# Side-chain swaps in an antibody Fv directed at an SCP2 domain

The target was an SCP2 sterol-binding domain-containing protein from an Actinomycetes bacterium, possibly one domain of a longer chain.

Target sequence: MFVAESAREFFEELPGRIDPGRTRGTTASYRFDVDGAGSWRVELDNGDVRVSESESAAAADCVIQASEDTFMKIVRGEQNPATAYMLGKVKAKGDTGLALRLRDLFA

Starting Fv, heavy and light variable domains: VH: EVKLVESGGGLVQPGGSLRLACATSGFTFSNSLMSWVRQPPGKALEWLGFIVIIDGEVTTEYSASVKGRFTISRDNSQSSLYLQMNTLRAEDSATYYCAREDGPIGPFLQYWGQGTLVTVSA VL: DIVMTQSPSSLAVSAGEKVTMNCKSSQSLLNSIFGLPFLAWYQQKPGQSPKLLIYWADRRYSGVPDRFTGSGSGTDFALTISSVQAEDLAVYYCKQATLKSTFGGGTKLEIK

Here is the predicted structure of the unmutated complex.
Amino acid sequence: MFVAESAREFFEELPGRIDPGRTRGTTASYRFDVDGAGSWRVELDNGDVRVSESESAAAADCVIQASEDTFMKIVRGEQNPATAYMLGKVKAKGDTGLALRLRDLFA
Amino acid sequence: EVKLVESGGGLVQPGGSLRLACATSGFTFSNSLMSWVRQPPGKALEWLGFIVIIDGEVTTEYSASVKGRFTISRDNSQSSLYLQMNTLRAEDSATYYCAREDGPIGPFLQYWGQGTLVTVSA
Amino acid sequence: DIVMTQSPSSLAVSAGEKVTMNCKSSQSLLNSIFGLPFLAWYQQKPGQSPKLLIYWADRRYSGVPDRFTGSGSGTDFALTISSVQAEDLAVYYCKQATLKSTFGGGTKLEIK
Repeated sequence: MFVAESAREFFEELPGRIDPGRTRGTTASYRFDVDGAGSWRVELDNGDVRVSESESAAAADCVIQASEDTFMKIVRGEQNPATAYMLGKVKAKGDTGLALRLRDLFA
Repeated sequence: EVKLVESGGGLVQPGGSLRLACATSGFTFSNSLMSWVRQPPGKALEWLGFIVIIDGEVTTEYSASVKGRFTISRDNSQSSLYLQMNTLRAEDSATYYCAREDGPIGPFLQYWGQGTLVTVSA
Repeated sequence: DIVMTQSPSSLAVSAGEKVTMNCKSSQSLLNSIFGLPFLAWYQQKPGQSPKLLIYWADRRYSGVPDRFTGSGSGTDFALTISSVQAEDLAVYYCKQATLKSTFGGGTKLEIK
């Protein structure tokens, strides 16, 4: 179970927790804009995963935006992400088909 | 065990007002999406609206049939949901259910109360 | 608002028979981000509160028997009961689960 207490801790731990087998065949970039905490870039390169802090204006294939409270509830399993998106708590821009891949990555 | 219990139903005249309550237990009420649904006798279910907290602010939505006449509110300290019904009409006669419209599986009505009957009659 | 149309409005079958009931939405319920339609089925037995039966169009809720199968995507959805049992006597409702959600008119299932 993922037990991070902040968005920063979550992204620091993320490279070690993603199953490389789940990222095989995917080359994509994500930016996570977590209001109140910062922005992070997650780059997938056919099994390789790199996570770094990002400028909020930096380009990515898919941009996900949420408050830190909402983000942390989602990663803890306390908030369903589809419900959060429907309510406007989470926003997605760019190639939204890549957002579906996040479910597979974090499973 | 999740429990939702509606109360406050009864007989009321057209043009009158009534306040329904829904007492909840067995889940974290404060961050839940709560909804009201009604069913006139022998007729289909009708979703009325929801209440949820988004970014520290109370957010509500209502069906067109009740917007402006009904108000959904909550008291997190009492784990309770409310429906204030004003300017009641005969067509508002129904069994009123409270329900939780979120959870791990998505935005679906997983838990329902047993309902409380409202009859609007002269 | 999204209109949900169910058909037939009622039907009666013998125990053991297969039934299919339909639900059509006035616009697509598919969310491309999650790949799943915002559609659920609810069962309401006589004198009882409704219960969630199927979510995301084809996922069975906890405790729902295997004889219940949901299908469809986009605008056309179906609920199939493969071998109807006496306890399946109920009205079945589909509901779209977008921001201003709406129910269909229901399909009443009777057992001969």

The site was largely helical, running from Ser67 to Arg103 of the target and including the loop from Gly77 to Asn80. Initially, heavy Phe50, Val52 and Ile54 gathered around target Leu87, while light Ile33, Phe34 and Trp56 lay along the surface formed by Pro81, Ala82, Tyr85 and Thr96.

Antibody residues are labelled heavy or light and numbered sequentially along each chain; residues with neither label belong to the target. All structures and binding effects came from computation rather than measurement. Each trial was compared with the parent sequence, the best design up to that point.

Trial 1. When heavy I54M and light L36M were introduced, the complex was predicted to be tighter. Heavy Ile54, in CDR-H2, had touched Leu87 and Lys89, whereas the longer, more flexible methionine reached Thr70, Gln79, Ala84 and Lys89. In CDR-L1, light Met36 grazed Arg103, where leucine had made no lasting contact, and light Ser32 gained a hydrogen bond to Thr96. The wider reach plausibly helped, although neither swap was tested alone. Both entered the parent sequence.

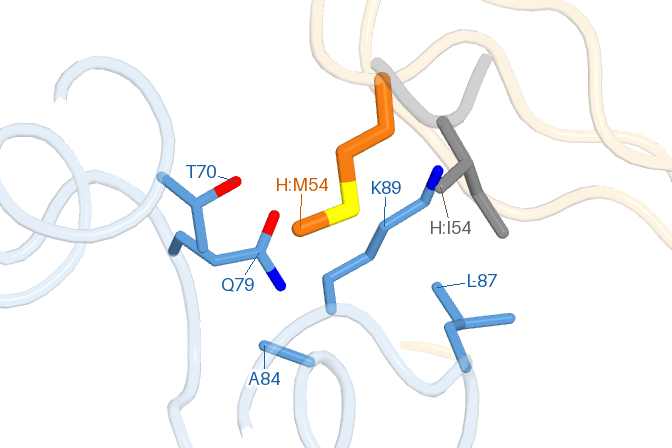
Heavy I54M beside Thr70, Gln79, Ala84, Leu87 and Lys89, with the old side chain gray, the new one orange and target residues blue. Throughout, dashed lines are the polar contacts of just the one model drawn; some don't hold up in repeat predictions, and the text doesn't count them.

Trial 2. With light F38R applied, contact with the target was expected to weaken greatly. Light Phe38, in CDR-L1, had only brushed Ala82 and Met86, yet the variant could not be placed reliably on the target. A charged group was probably ill suited to this nonpolar patch, and the ring may also have supported neighbouring loops. Phenylalanine was retained.

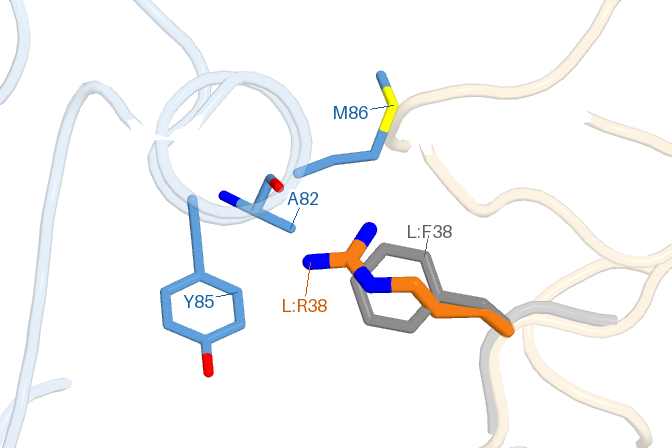
Light F38R, laid onto the parent's pose, with Ala82, Tyr85 and Met86.

Trial 3. Provided heavy L33T, heavy G106Q and light S32N were present, the binder's modelled hold stayed about the same. Heavy Gln106, in CDR-H3, lay against Asn80 and Pro81 and hydrogen-bonded to the Ala82 backbone, where glycine had made only glancing contacts. However, heavy position 33 lost its packing against Leu87, as did heavy Phe50 and Val52. Light Asn32 still bonded to Thr96, through its backbone. Gains and losses may have cancelled, and none of the swaps was kept.

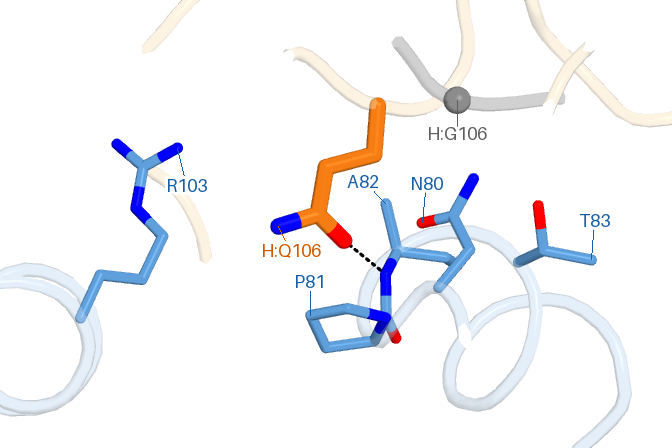
Heavy G106Q with Asn80, Pro81, Ala82, Thr83 and Arg103.

Trial 4. The predicted effect on affinity of heavy M54N, light I33V and light A97F was detrimental. Heavy Met54 had made broad contacts, light Ile33 had rested on Tyr85, Ala92 and Ala99, and light Ala97 had just reached Met86. The variant had no dependable binding geometry. Shortening two hydrophobic side chains could have removed packing, or phenylalanine could have crowded CDR-L3. These causes could not be separated, and all three swaps were dropped.

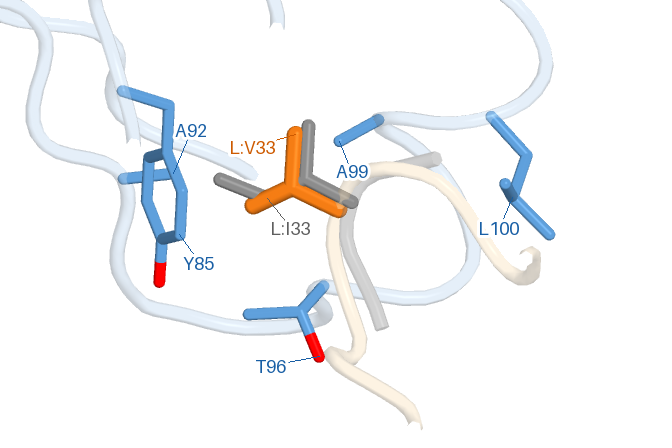
Light I33V, laid onto the parent's pose, with Tyr85, Ala92, Thr96, Ala99 and Leu100.

Trial 5. When heavy P104R was introduced, the computed complex became tighter. The CDR-H3 proline had formed a backbone hydrogen bond to Asn80; arginine instead bonded to the Arg76 backbone and lay against Gly77. Heavy Asn31 and Glu101 gained hydrogen bonds to Lys73 and Asn80, respectively, while heavy Leu33, Phe50 and Val52 stopped packing against Leu87. Arginine is a long donor well suited to exposed carbonyls, and the new polar network apparently outweighed the lost packing. The swap was carried forward.

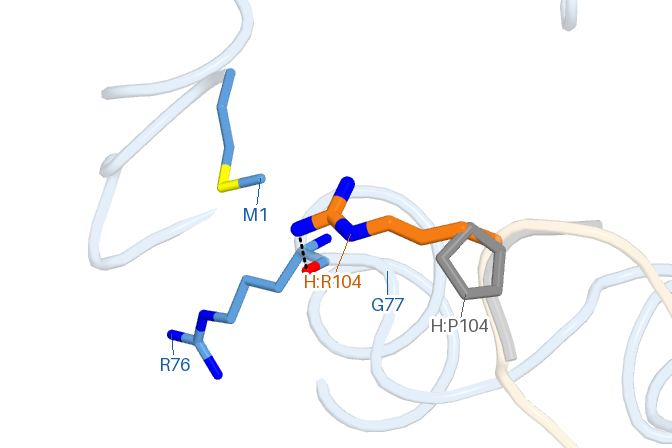
Heavy P104R with Met1, Arg76 and Gly77, the old binder laid onto the new pose.

Trial 6. Once light W56T was applied, binding was expected to weaken. The CDR-L2 tryptophan had covered Ala82, but threonine made no consistent contact. The bond from heavy Glu101 to Asn80 and the packing of light Phe34 against Pro81 also disappeared, despite some new contacts elsewhere. A broad ring seemed better able to cover so small a target side chain, and tryptophan stayed.

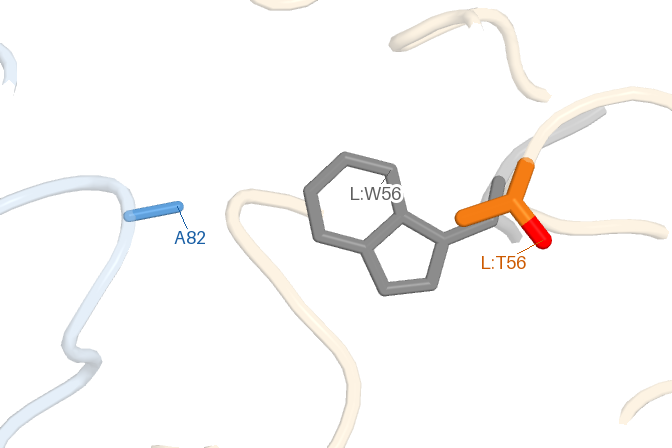
Light W56T with Ala82.

Trial 7. With heavy T59S present, the predicted hold was essentially unchanged. Threonine and serine both skimmed Leu87 from CDR-H2, suggesting that the extra methyl group contributed little. The parent sequence kept threonine.

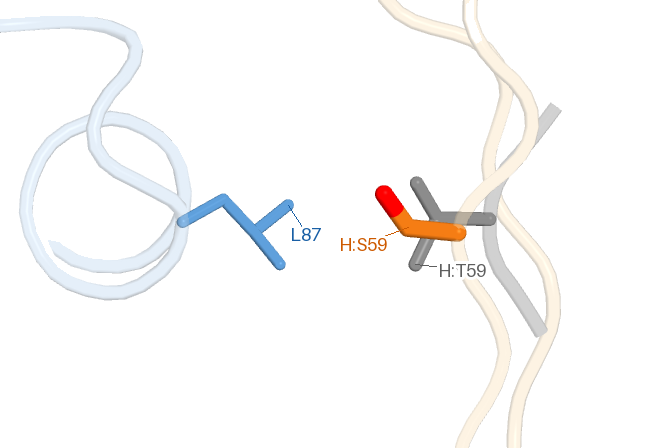
Heavy T59S with Leu87.

Trial 8. The computed effect on affinity of heavy T28D, I105L and Q110D was beneficial. None of these positions had touched the target steadily, and the only new direct encounter put heavy Asp28 near the like-charged Glu78. The swapped residues' own contacts therefore did not explain the gain. An indirect adjustment of the loops was possible, since heavy Asn31 now packed against Glu78, and both it and heavy Ile53 made backbone hydrogen bonds to Gln79. All three swaps joined the parent sequence.

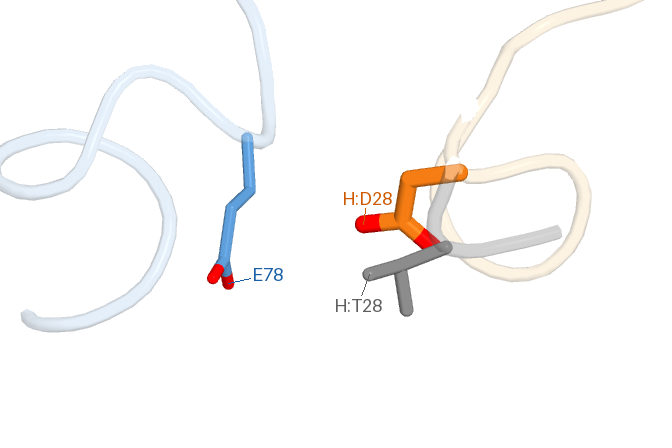
Heavy T28D with Glu78.

Trial 9. When light M36D was introduced, the modelled complex was scarcely different in strength. Packing against Arg103 gave way to a salt bridge, and the backbone of light Phe34 also bonded to that arginine, while light Ile33 lost Ala92. An exposed ion pair often barely repays the cost of displacing water, which may have applied here. Methionine remained.

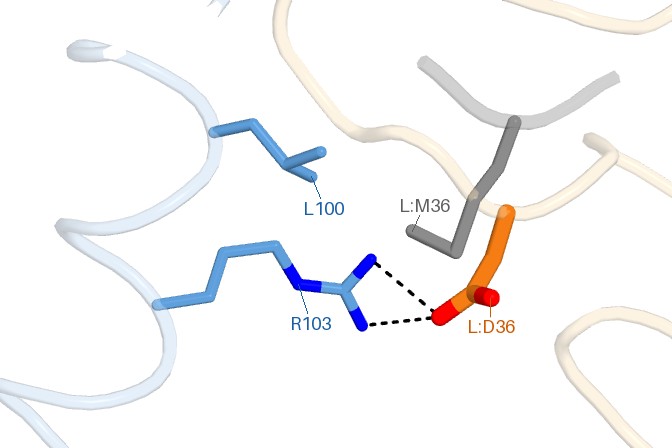
Light M36D with Leu100 and Arg103.

Trial 10. When heavy N31E, heavy G103Q and light S32K were applied, binding was predicted to weaken sharply. Heavy Asn31, in CDR-H1, had engaged Lys73, Glu78 and Gln79, but glutamate merely grazed Lys73. Heavy Gln103 packed against Gln79 and paired backbones with Asn80, where glycine had lightly touched the whole loop, and heavy Ile53 lost its bond to Gln79. Light Lys32 gave up the backbone bond to Thr96. Disruption of the polar network was a likely cause, though no single swap could be blamed, and all were discarded.

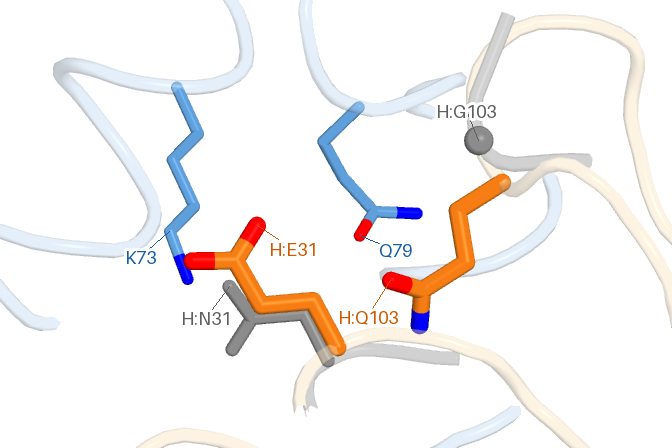
Heavy G103Q and N31E with Lys73 and Gln79, the old binder laid onto the new pose.

Trial 11. Provided heavy G106V was present, the binder's hold was expected to loosen. Valine, like glycine, only brushed Asn80. New backbone bonds formed to that residue, but heavy Glu101 lost its bond there, heavy Asn31 lost Gln79, and heavy Pro107 left Met86. Because glutamine had been tolerated alongside other swaps in trial 3, valine's branching near the backbone was a likelier problem than size alone. Glycine was kept.

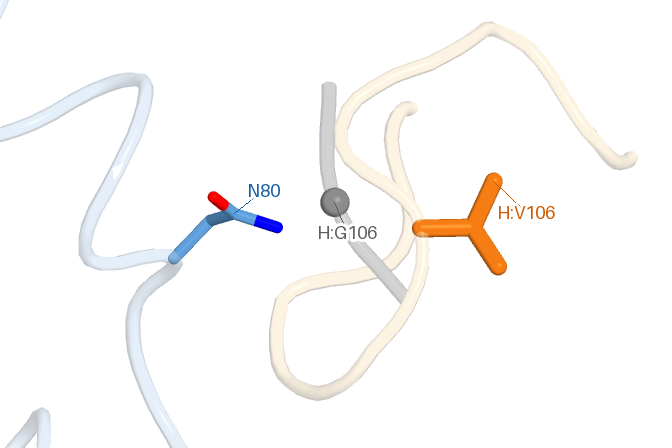
Heavy G106V with Asn80.

Trial 12. For light N31L, little effect on affinity was predicted. A faint contact with Tyr85 was exchanged for a faint one with Met86, and light Ile33 picked up Ala99. This CDR-L1 position seemed too peripheral to reward added hydrophobicity, and the swap was not adopted.

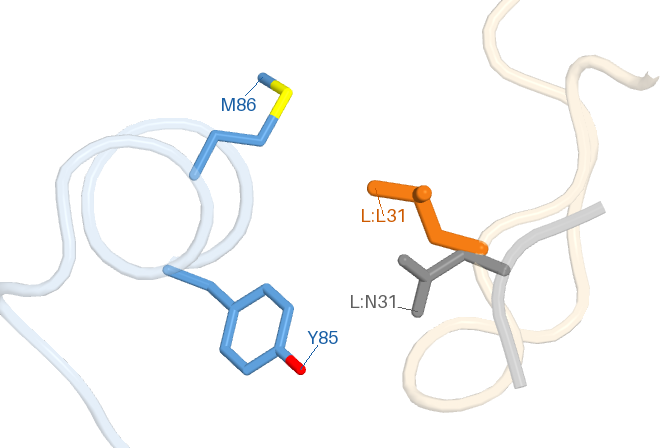
Light N31L with Tyr85 and Met86.

Trial 13. When heavy N31E, E101A and G103L were introduced, the computed complex was weaker. Heavy Glu31 formed a salt bridge with Lys73 but lacked asparagine's contacts with Glu78 and Gln79. Heavy Ala101 could not replace glutamate's hydrogen bonds to Asn80 and Thr83. Heavy Leu103 paired backbones with Asn80, while heavy Ile53 again lost Gln79. The new interactions apparently did not repay the lost ones, and the parent sequence stood.

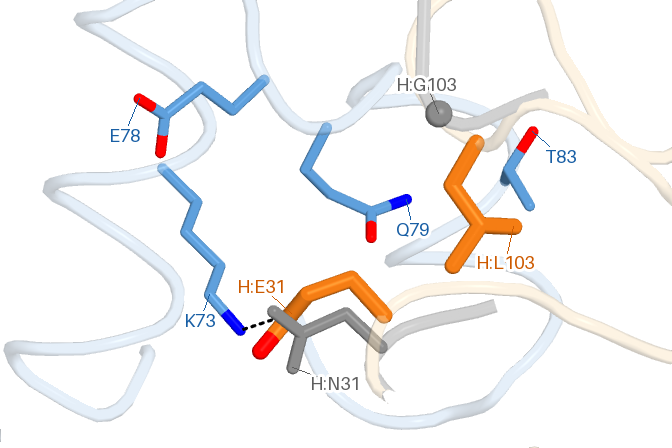
Heavy G103L and N31E with Lys73, Glu78, Gln79 and Thr83, the old binder laid onto the new pose.

Trial 14. With heavy D28T, light S32T and light F34N applied, modelled binding weakened greatly. Light Phe34 had lain across Pro81, Ala82 and Tyr85, whereas asparagine made only marginal contacts. Light Thr32 lacked the backbone bond to Thr96. Heavy Thr28 removed the like-charge pairing with Glu78, yet heavy Asn31 lost its hold on Lys73 and Glu78. Removing a ring from a nonpolar surface was a plausible contributor, but it was not isolated. None of the swaps was retained.

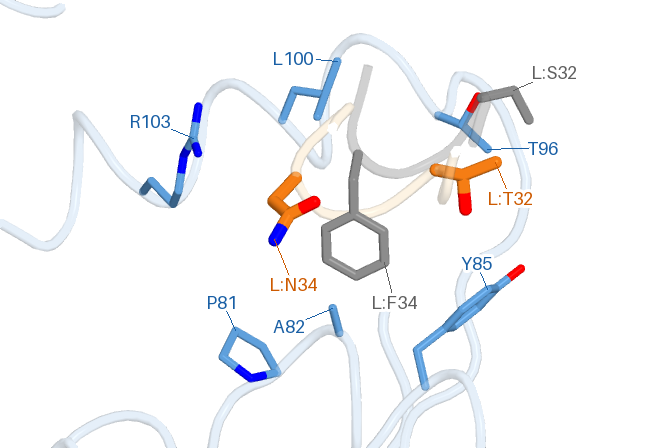
Light F34N and S32T with Pro81, Ala82, Tyr85, Thr96, Leu100 and Arg103.

Trial 15. Provided heavy E101V and light F38P were present, the predicted hold loosened severely, and no trustworthy arrangement of the complex emerged. Valine could not reproduce heavy Glu101's bonds to Asn80 and Thr83, and proline removed the ring that had packed against Ala82 and Met86. Both positions had figured in earlier losses, so either swap could have contributed. Both were dropped.

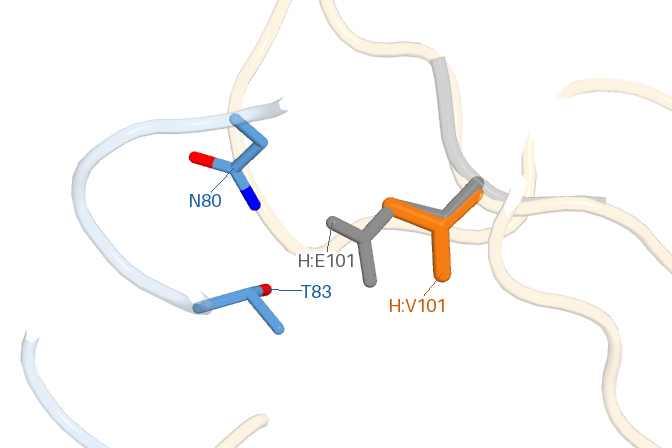
Heavy E101V, laid onto the parent's pose, with Asn80 and Thr83.

Trial 16. The expected effect on affinity of light S32R was negligible. Serine's backbone bond to Thr96 was replaced by slight contacts with Thr96 and Leu100. That bond thus appeared dispensable, suggesting that its loss alone did not account for trials 10 and 14. Serine stayed.

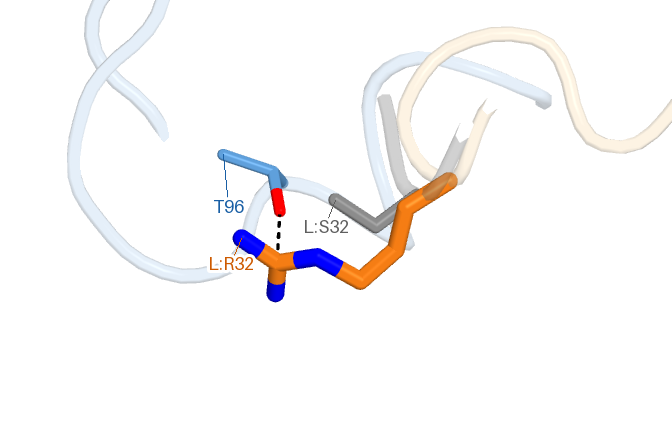
Light S32R with Thr96.

The best design was the one from trial 8, carrying heavy T28D, I54M, P104R, I105L and Q110D together with light L36M. It was predicted to bind far better than the starting Fv, and its interface was modelled with confidence.

Final sequence: VH: EVKLVESGGGLVQPGGSLRLACATSGFDFSNSLMSWVRQPPGKALEWLGFIVIMDGEVTTEYSASVKGRFTISRDNSQSSLYLQMNTLRAEDSATYYCAREDGRLGPFLDYWGQGTLVTVSA VL: DIVMTQSPSSLAVSAGEKVTMNCKSSQSLLNSIFGMPFLAWYQQKPGQSPKLLIYWADRRYSGVPDRFTGSGSGTDFALTISSVQAEDLAVYYCKQATLKSTFGGGTKLEIK

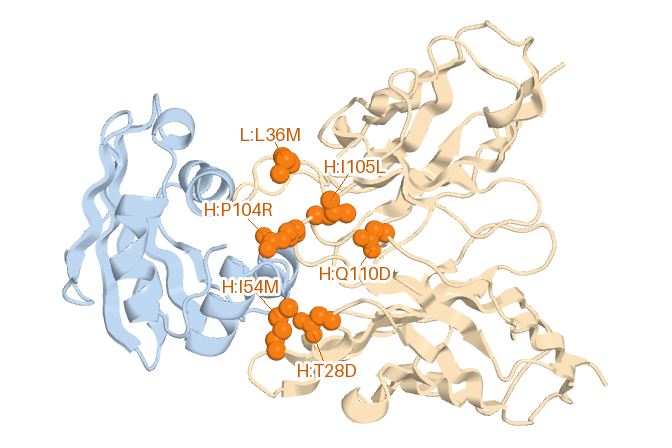
The whole final complex, with the target pale blue, the binder pale orange and side chains that differ from the start as orange spheres.

Overall, the predictions favored hydrophobic cover for the target's surface from Pro81 to Leu87. Aromatic rings at light positions 38 and 56 had the most direct support, while light Phe34, light Ile33 and the flexible heavy Met54 were supported only by combined swaps. Along the stretch from Lys73 to Asn80, the predictions favored hydrogen-bonding side chains: arginine at heavy 104 and, less certainly, asparagine at heavy 31 and glutamate at heavy 101. Heavy Asp55 bonded to Ser67 and Thr70, and heavy Glu57 paired with Lys89, but neither was varied.

The changes to avoid were charge at light 38, a small side chain at light 56, valine at heavy 106 and, tentatively, replacing heavy Gly103 and Asn31 together. Heavy 59 and light 31, 32 and 36 tolerated the single swaps tried, and even a new salt bridge to Arg103 brought no predicted gain.